# A helical minibinder against a Chitinophagaceae four-helix bundle protein

The site on this four-helix bundle protein from Chitinophagaceae mixes nonpolar and aromatic side chains with many arginines and lysines. A binder has to cover the nonpolar surface while leaving those positive charges either paired or open to water.

Target sequence: MESSLVHARMYIFGESKSFVVNCYRITKKLPADERFGLISQIRRAALSVHLNLAEGCARRSPKERARFFEISRSSLVEVDAALGIAEALEYITAAELEPLFRQRKNIFKSLSSLIRATTPTANPG

The starting design is a 65-residue minibinder with two helices joined by a loop.

Starting sequence: SEEIEEFIELVREIAAEMRELYEELKKEAAKDPENGELDEELLEEIKRRYKQFLRTAAKELAAAL

The two are predicted to dock like this:
């Protein structure tokens, strides 16, 4: 049933788009002094999540798909770290971050599942 | 074939999502000119990656034919 796999990929792709927009919006709370620091870092890494997911979906090779999906997942870790620093510097509160961290957690799980599905011979766990 | 049709549909949907992202961020950038130079750079990055995505998809489709 290839259509259900296509819909699963489109779901995560839509979620990653929403995540980028949300990262863009929350970084407006950071001071202008961070424009080339945390603001740039968060926005670039968030964009990388979405763009590498897109690149992977254009590949027919499972190995190439997994490679791009792994880059996407690594970029998500980078966003998480940078948002954590912004929280530690008190630019944004834990309460403000909660919905975004929940979204990040869901995307991370979905990317991990997608990577496993892309390499079925390595799928014992 | 069905595989090719599914790939074309997937490419079409992803291309639409990337264009929507571009328009969303362009709208957000217009509301906050303080980060204008950064936002312009990010919008250009989306355009570069969109073109790269389409080139990659075209190569994959050609290889499947």
């Amino acid at each position: 049933m290839e259509s259900s796999l296509v819909h699963a990929r489109m779901y995560i792709f839509g979620e990653s788009k929403s995540f980028v927009v949300n990262c863009y919006r929350i970084t407006k709370k950071l001071p202008a002094d961070e424009r080339f620091g945390l603001i740039s870092q968060i926005r670039r890494a968030a964009l990388s999540v979405h763009l590498n997911l897109a690149e992977g979906c254009a590949r027919r090779s499972p190995k190439e798909r997994a490679r791009f999906f792994e880059i996407s997942r690594s970029s998500l870790v980078e966003v998480d770290a940078a948002l954590g620093i912004a929280e530690a510097l008190e630019y944004i509160t834990a309460a403000e971050l909660e919905p975004l961290f929940r979204q990040r957690k869901n995307i991370f799980k979905s990317l991990s599942s997608l990577i496993r599905a892309t390499t079925p011979t390595a799928n014992p766990g | 074939s069905e595989e090719i049709e599914e790939f074309i549909e997937l490419v079409r949907e992803i291309a639409a999502e990337m264009r929507e992202l571009y328009e969303e961020l362009k709208k957000e950038a217009a509301k906050d000119p303080e980060n204008g130079e950064l936002d312009e750079e990010l919008l250009e990055e989306i355009k570069r990656r969109y073109k790269q995505f389409l080139r990659t998809a075209a190569k994959e489709l050609a290889a499947a034919l």

All structures and outcomes here are computational predictions, and none has been checked by experiment. Each variant makes replacements in the best binder so far, the incumbent, and they are carried forward only if the variant displaces it.

## Helix 2 and its neighbours along the interface

Adding L38I, I46T, T56A and E60M to the binder should, by prediction, make binding much weaker. Binder Ile46 rests against target Leu47, which the smaller, more polar threonine hardly reaches. Binder Ala56 gives up the threonine's hydrogen bond to target Glu55 and most of its packing on Ala58 and Arg59. Thinner coverage along helix 2 is a plausible cause, although no single replacement is isolated.

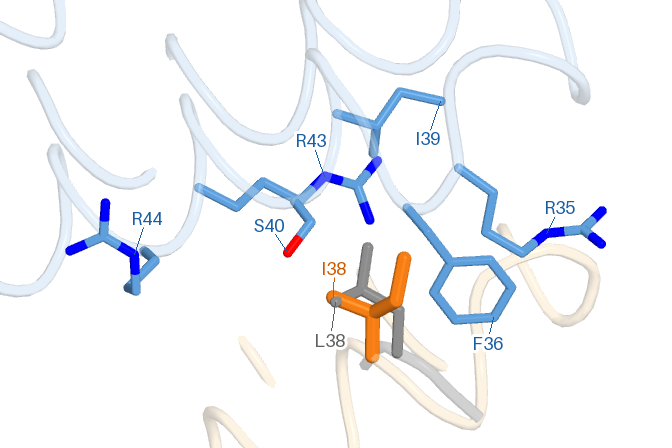
L38I is shown with the old side chain gray, the new one orange and target residues, including Arg35, Phe36, Ile39 and Ser40, blue. Here and below, any dashes link polar atoms that lie close in one sampled model; only those that persist from model to model count as bonds in the text.

As for E6A, M18Y, E28A and R49M, this variant is predicted to bind far more loosely than the incumbent. Binder Glu28 forms salt bridges with target Arg25 and Lys28, whereas alanine only touches Tyr24. The bulky binder Tyr18 reaches target Ala54, while binder Leu21 loses target His50. Either lost charge pairing or crowding near the centre could contribute.

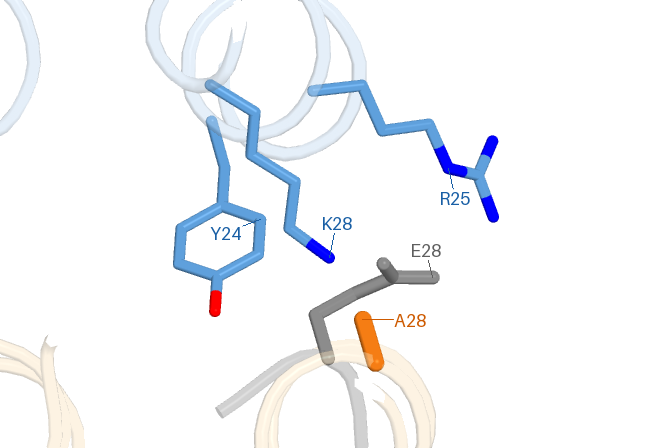
E28A is shown beside target Tyr24, Arg25 and Lys28.

The pair L42W and F53I counts as a loss for predicted binding. Binder Trp42 extends to target Val20 and Tyr24 but leaves Arg44, and binder Ile53 exchanges target Ala58 for Leu51 and Glu55. Binder Ile14, Asp32 and Leu38 also lose packing, which suggests that the new shapes disturb how the helices sit.

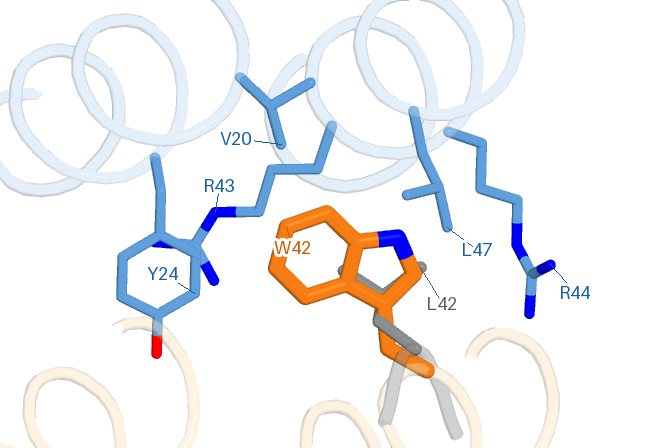
L42W appears among target Val20, Tyr24, Arg43, Arg44 and Leu47.

If the binder undergoes L10W, L38Q, E41Q and E45W, its complex is expected to form less readily. Both tryptophans find target surface to cover. However, binder Gln38 trades leucine's packing on target Arg35, Ile39 and Ser40 for a hydrogen bond to the Arg35 backbone, and neutral binder Gln41 loses the salt bridge to target Arg44. The added bulk apparently does not compensate.

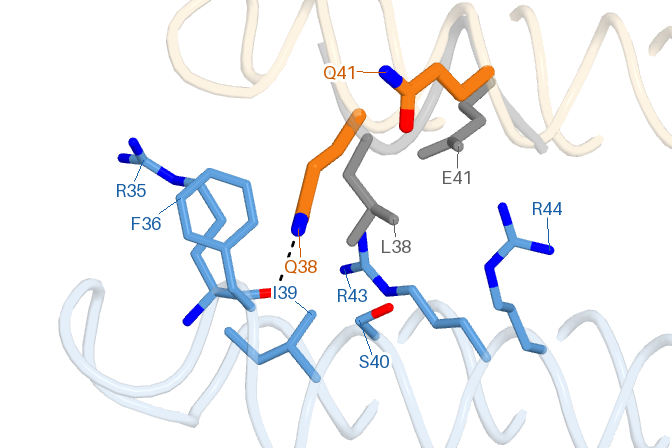
L38Q and E41Q are shown near target Arg35, Ile39, Ser40 and Arg44.

## Helix 1 and the connecting loop

Modelled binding by the F7V and Q52N variant trails that of the incumbent. The ring of binder Phe7 lies against target Ala58 and Arg60, while the shorter valine makes no lasting contact. Binder Gln52 only grazes target Glu55 to begin with, so removal of the ring is the likelier cause.

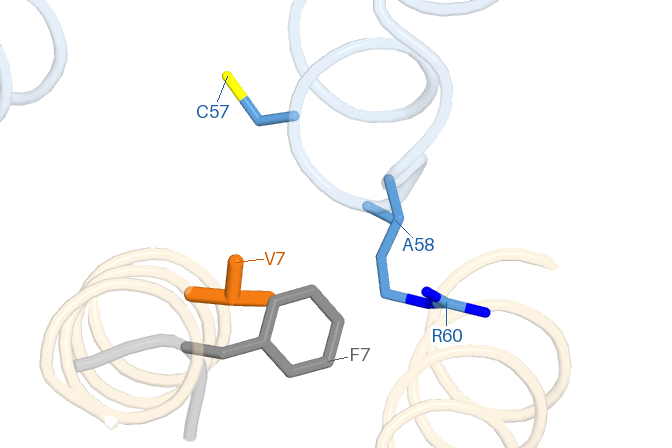
F7V is shown facing target Cys57, Ala58 and Arg60.

Introducing E17Q, D32I, E34K and E60I should make modelled binding much weaker. Binder Gln17 touches target Phe13 but loses the salt bridge to Lys17. The replaced loop residues release target Lys28 and Arg35, and binder Ile60 loses target Arg59. Every replacement removes a negative charge opposite a positive surface, so electrostatics may compound the lost contacts.

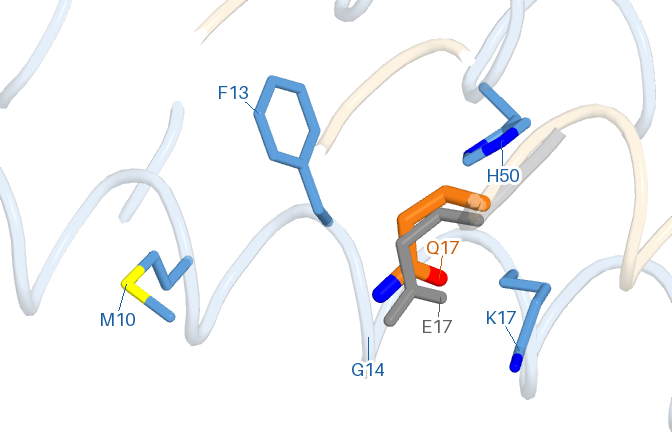
E17Q appears with target Met10, Phe13, Gly14, Lys17 and His50.

With L10I and A64I, the binder is predicted to hold the target much as the incumbent does. Binder position 10 shifts its packing from target Met10 to Val6, and position 64 stays against target Arg60. Exchanging one nonpolar contact for a similar one seems to add little.

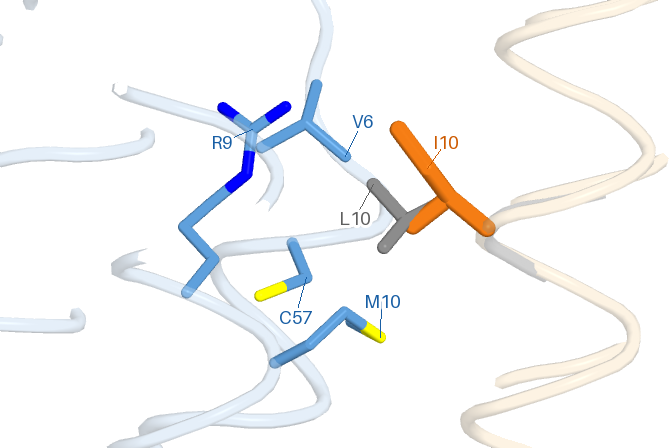
L10I is shown near target Val6, Arg9, Met10 and Cys57.

The combination L21M, L25F, D32R and F53L is a large setback for computed binding. Binder Met21 keeps the leucine's partners and adds target Leu47, but binder Phe25 leaves target Val20 and Val21. Binder Arg32 bonds to the backbone of target Lys28 while bringing a positive charge near that lysine. Altered packing and repulsion are possible causes, though the contacts do not clearly explain so large a drop.

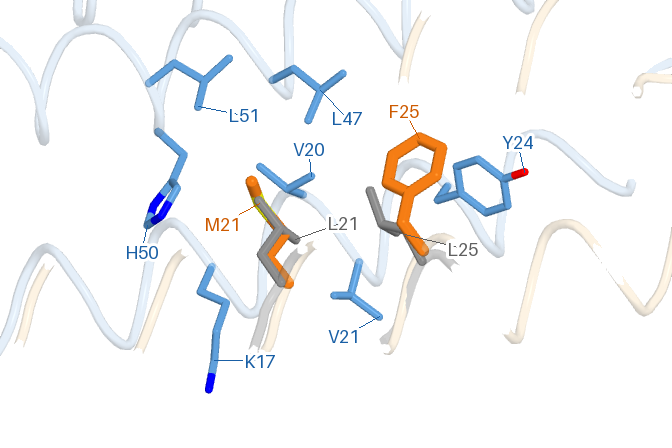
L21M and L25F are shown among target Val20, Val21, Tyr24, Leu47 and His50.

## The polar margins

If the binder takes on D39N and A63R, the complex is predicted to form more readily, and this variant becomes the incumbent. Binder Asn39 makes a hydrogen bond to target Arg43 in place of aspartate's salt bridge, and binder Asn35 gains packing on target Ile39. Binder Arg63 has no persistent partner. A neutral amide may be cheaper to shield from water at position 39, but the two replacements are not tested separately.

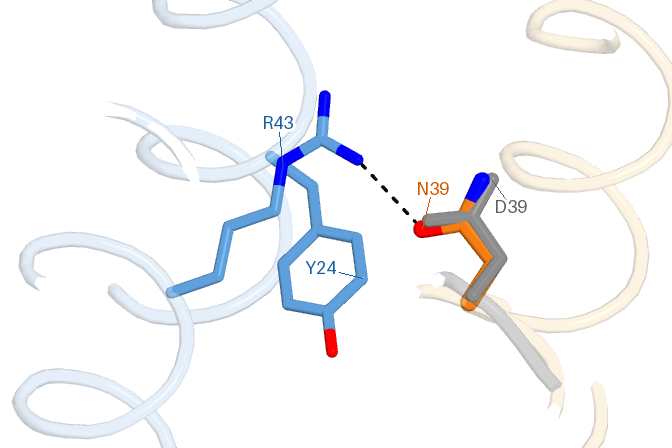
D39N is shown beside target Tyr24 and Arg43.

Predicted binding by the E17W, E28H, L38Q and L42M variant falls far behind that of the new incumbent. Binder Trp17 covers target Met10, Phe13 and Gly14, but target Lys17 loses its salt bridges to binder positions 17 and 20. Binder His28 lacks glutamate's charge pairing, and binder Gln38 again leaves target Ile39, as does binder Asn35. The cost may be spread across these sites.

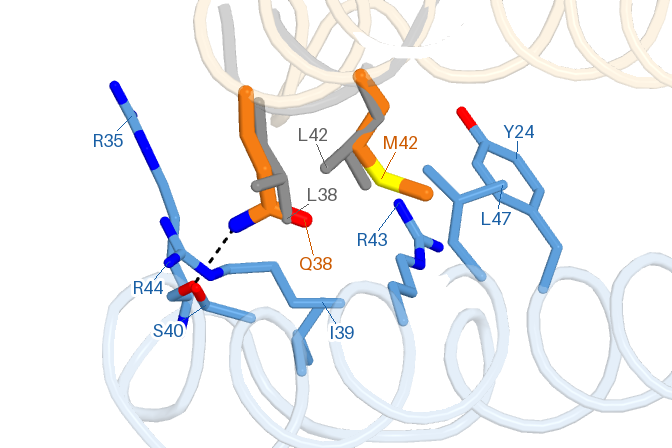
L38Q and L42M appear with target Tyr24, Arg35, Ile39, Ser40, Arg43 and Leu47.

Adding E6F and E34Q should leave predicted binding about the same. Binder Phe6 removes a like-charge approach to target Glu2 and rests on target Val6, without evident benefit. Binder Gln34 keeps the hydrogen bond to target Arg35, as is reasonable for a bond made through the backbone.

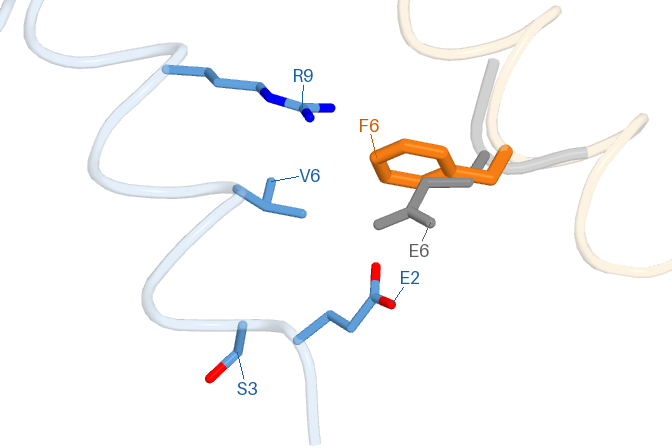
E6F is shown near target Glu2, Ser3, Val6 and Arg9.

As for E24N and E37P, the variant is expected to bind about as well as the incumbent. The shorter binder Asn24 draws back from target Val21, and binder Pro37 loses a glancing contact with target Phe36. Both original side chains seem to contribute little in this setting.

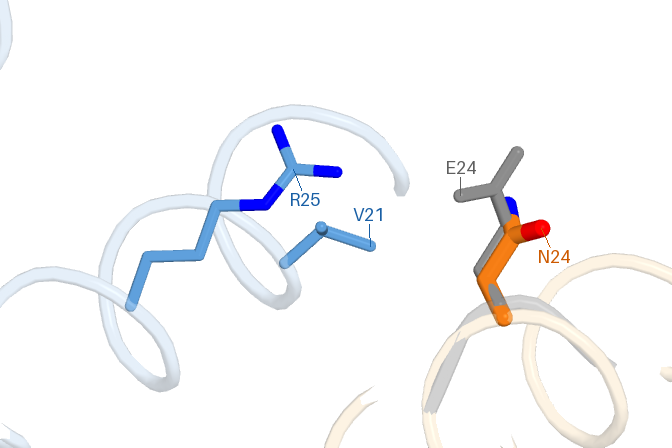
E24N is shown with target Val21 and Arg25.

## The two ends of the helical pair

The pair L10E and E17M counts as a gain for predicted binding and is carried forward. Binder Glu10 still lies against target Met10 and adds a salt bridge to Arg9. Binder Met17 gives up target Lys17 to pack against Phe13, while binder Ile14 and Met18 gain contact with target Met10 and Phe13, respectively. The pair plausibly matches charge to charge and a flexible nonpolar chain to an aromatic ring, though neither replacement can be credited alone.

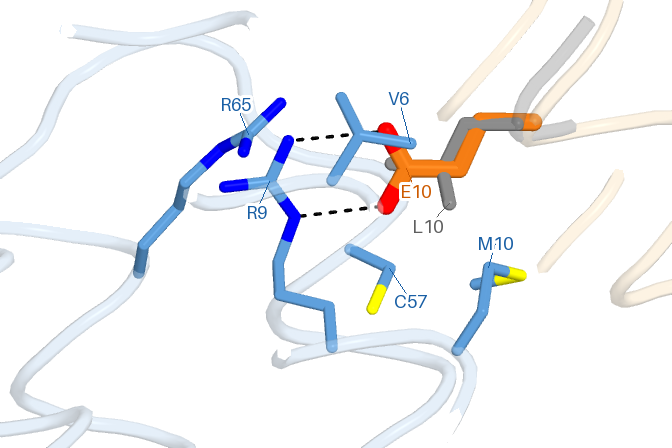
L10E appears with target Val6, Arg9, Met10, Cys57 and Arg65.

If the binder undergoes F7W, L42Q, T56I and E60N, the modelled complex forms less readily. Binder Trp7 keeps the ring contacts and bonds to the backbone of target Cys57. Against this, binder Gln42 loses target Arg44 and Leu47, binder Ile56 cannot keep threonine's hydrogen bond to target Glu55, and binder Asn60 no longer lies along target Arg59 and Arg60. These helix 2 losses may outweigh anything the tryptophan offers.

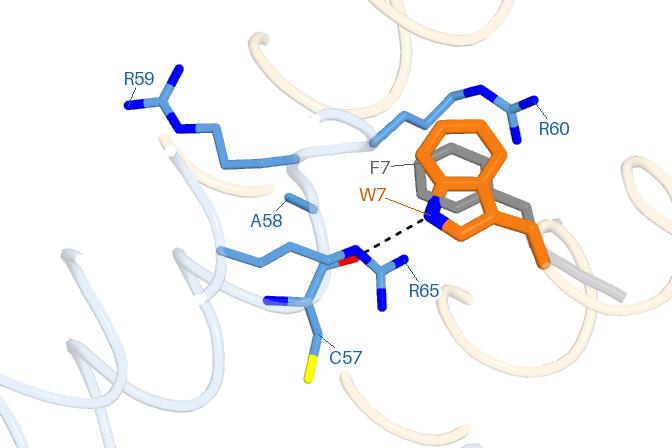
F7W is shown beside target Cys57, Ala58, Arg59, Arg60 and Arg65.

Computed binding by the K27E and E28A variant resembles that of the incumbent, which stays in place. Binder position 27 has no stable contact either way. Binder Ala28 keeps target Tyr24 but forfeits the salt bridges to Arg25 and Lys28. Those bridges appear dispensable here, perhaps because water serves the charges about as well.

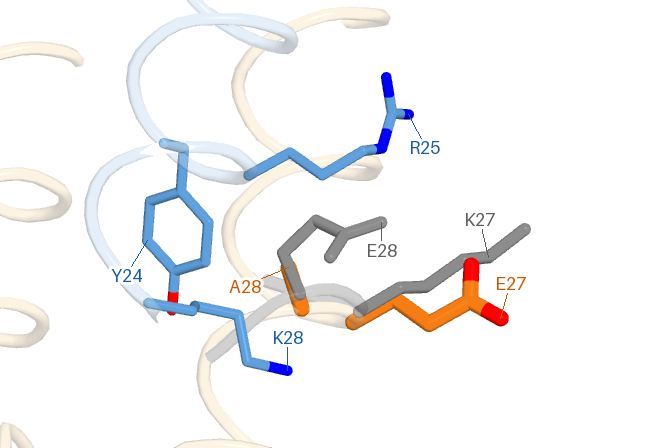
E28A and K27E are shown near target Tyr24, Arg25 and Lys28.

Adding E2K, F7Y, E28A and R49G should make predicted binding tighter, and all four pass into the incumbent. Binder Tyr7 preserves ring packing on target Ala58 and Arg60 and adds a hydrogen bond to the Ala58 backbone. Binder Gly49 largely releases target Leu51, while nearby binder Glu45 gains a salt bridge to target Arg44 and contact with Leu47. Binder Lys2 has no steady partner and E28A looks neutral in the preceding variant, so positions 7 and 49 are the likelier contributors.

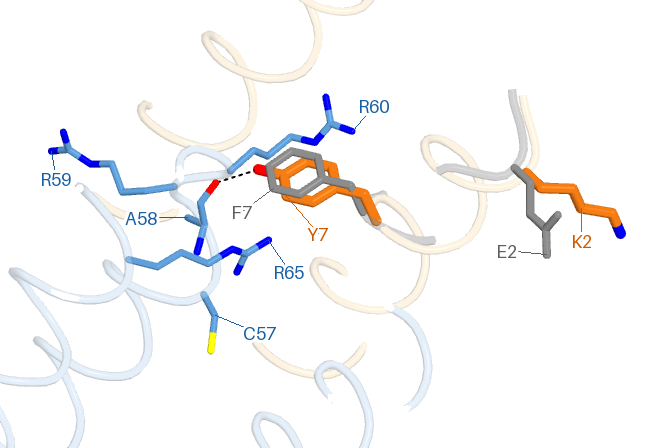
F7Y and E2K appear with target Cys57, Ala58, Arg59, Arg60 and Arg65.

With E10W, A28L, E41R and E60R, the binder is predicted to hold the target more loosely. Binder Trp10 and Arg41 lose the salt bridges to target Arg9 and Arg44, and binder Arg60 sits close to the like charge of target Arg65. Binder Ile14 also loses target Ala54 and Cys57. Removing or reversing negative charges opposite arginines probably accounts for part of the decline.

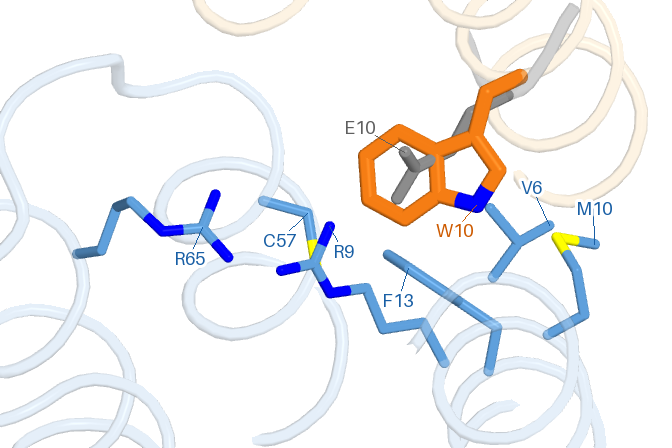
E10W is shown among target Val6, Arg9, Met10, Phe13 and Cys57.

The pair E37P and Q52A rates as neutral for modelled binding and is not kept. Binder Pro37 loses a faint contact with target Phe36, and binder Ala52 brushes target Glu55 much as glutamine does. Both positions appear peripheral.

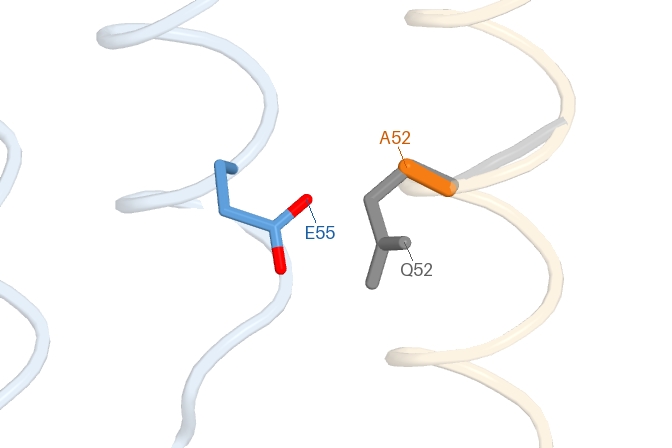
Q52A is shown beside target Glu55.

## The whole interface

The best design carries E2K, F7Y, L10E, E17M, E28A, D39N, R49G and A63R. It is predicted to bind far better than the starting design, and its interface is modelled with confidence.

Final sequence: SKEIEEYIEEVREIAAMMRELYEELKKAAAKDPENGELNEELLEEIKRGYKQFLRTAAKELARAL

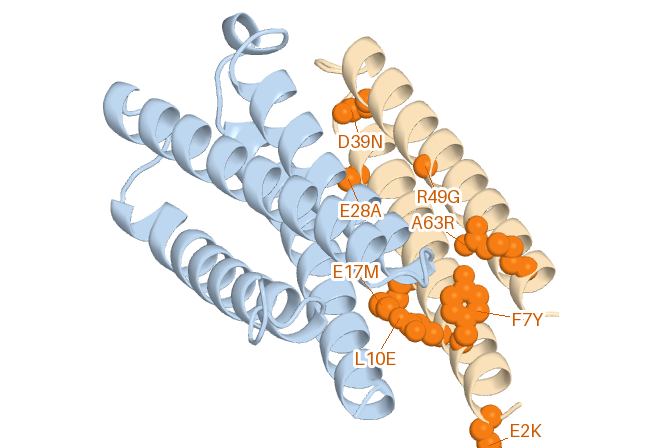
The final complex is shown with the target pale blue, the binder pale orange and the side chains that differ from the start as orange spheres.

The predictions favor a nonpolar strip on each binder helix. On helix 1, Ile14, Met17, Met18, Leu21 and Leu25 cover the target surface around Met10, Phe13, Val20, Tyr24 and Ala54. On helix 2, Leu38, Leu42, Ile46 and Phe53 follow the target from Ile39 to Ala58. Binder position 7 suits an aromatic ring, with tyrosine also able to bond to the target backbone.

Around this core, the favored design places binder Glu10 against target Arg9, Glu20 against target Lys17, Glu41 and Glu45 against target Arg44, and Glu60 along target Arg59 and Arg60. Binder Asn39 and Thr56 supply neutral hydrogen-bonding groups for target Arg43 and Glu55. Binder positions 6, 24, 28, 37, 52 and 64 each tolerate at least one replacement, so not every charge or contact needs preserving.

The predictions disfavor variants that shrink binder position 7, replace Leu38, Leu42, Phe53 or Thr56, put tryptophan at position 10 or 17, or remove the acids at positions 32, 41 and 60. Because these replacements always come with others, each caution is an inference from combinations. Overall, the computed results favor keeping the close-fitting core and placing polar groups opposite specific target partners over adding bulk.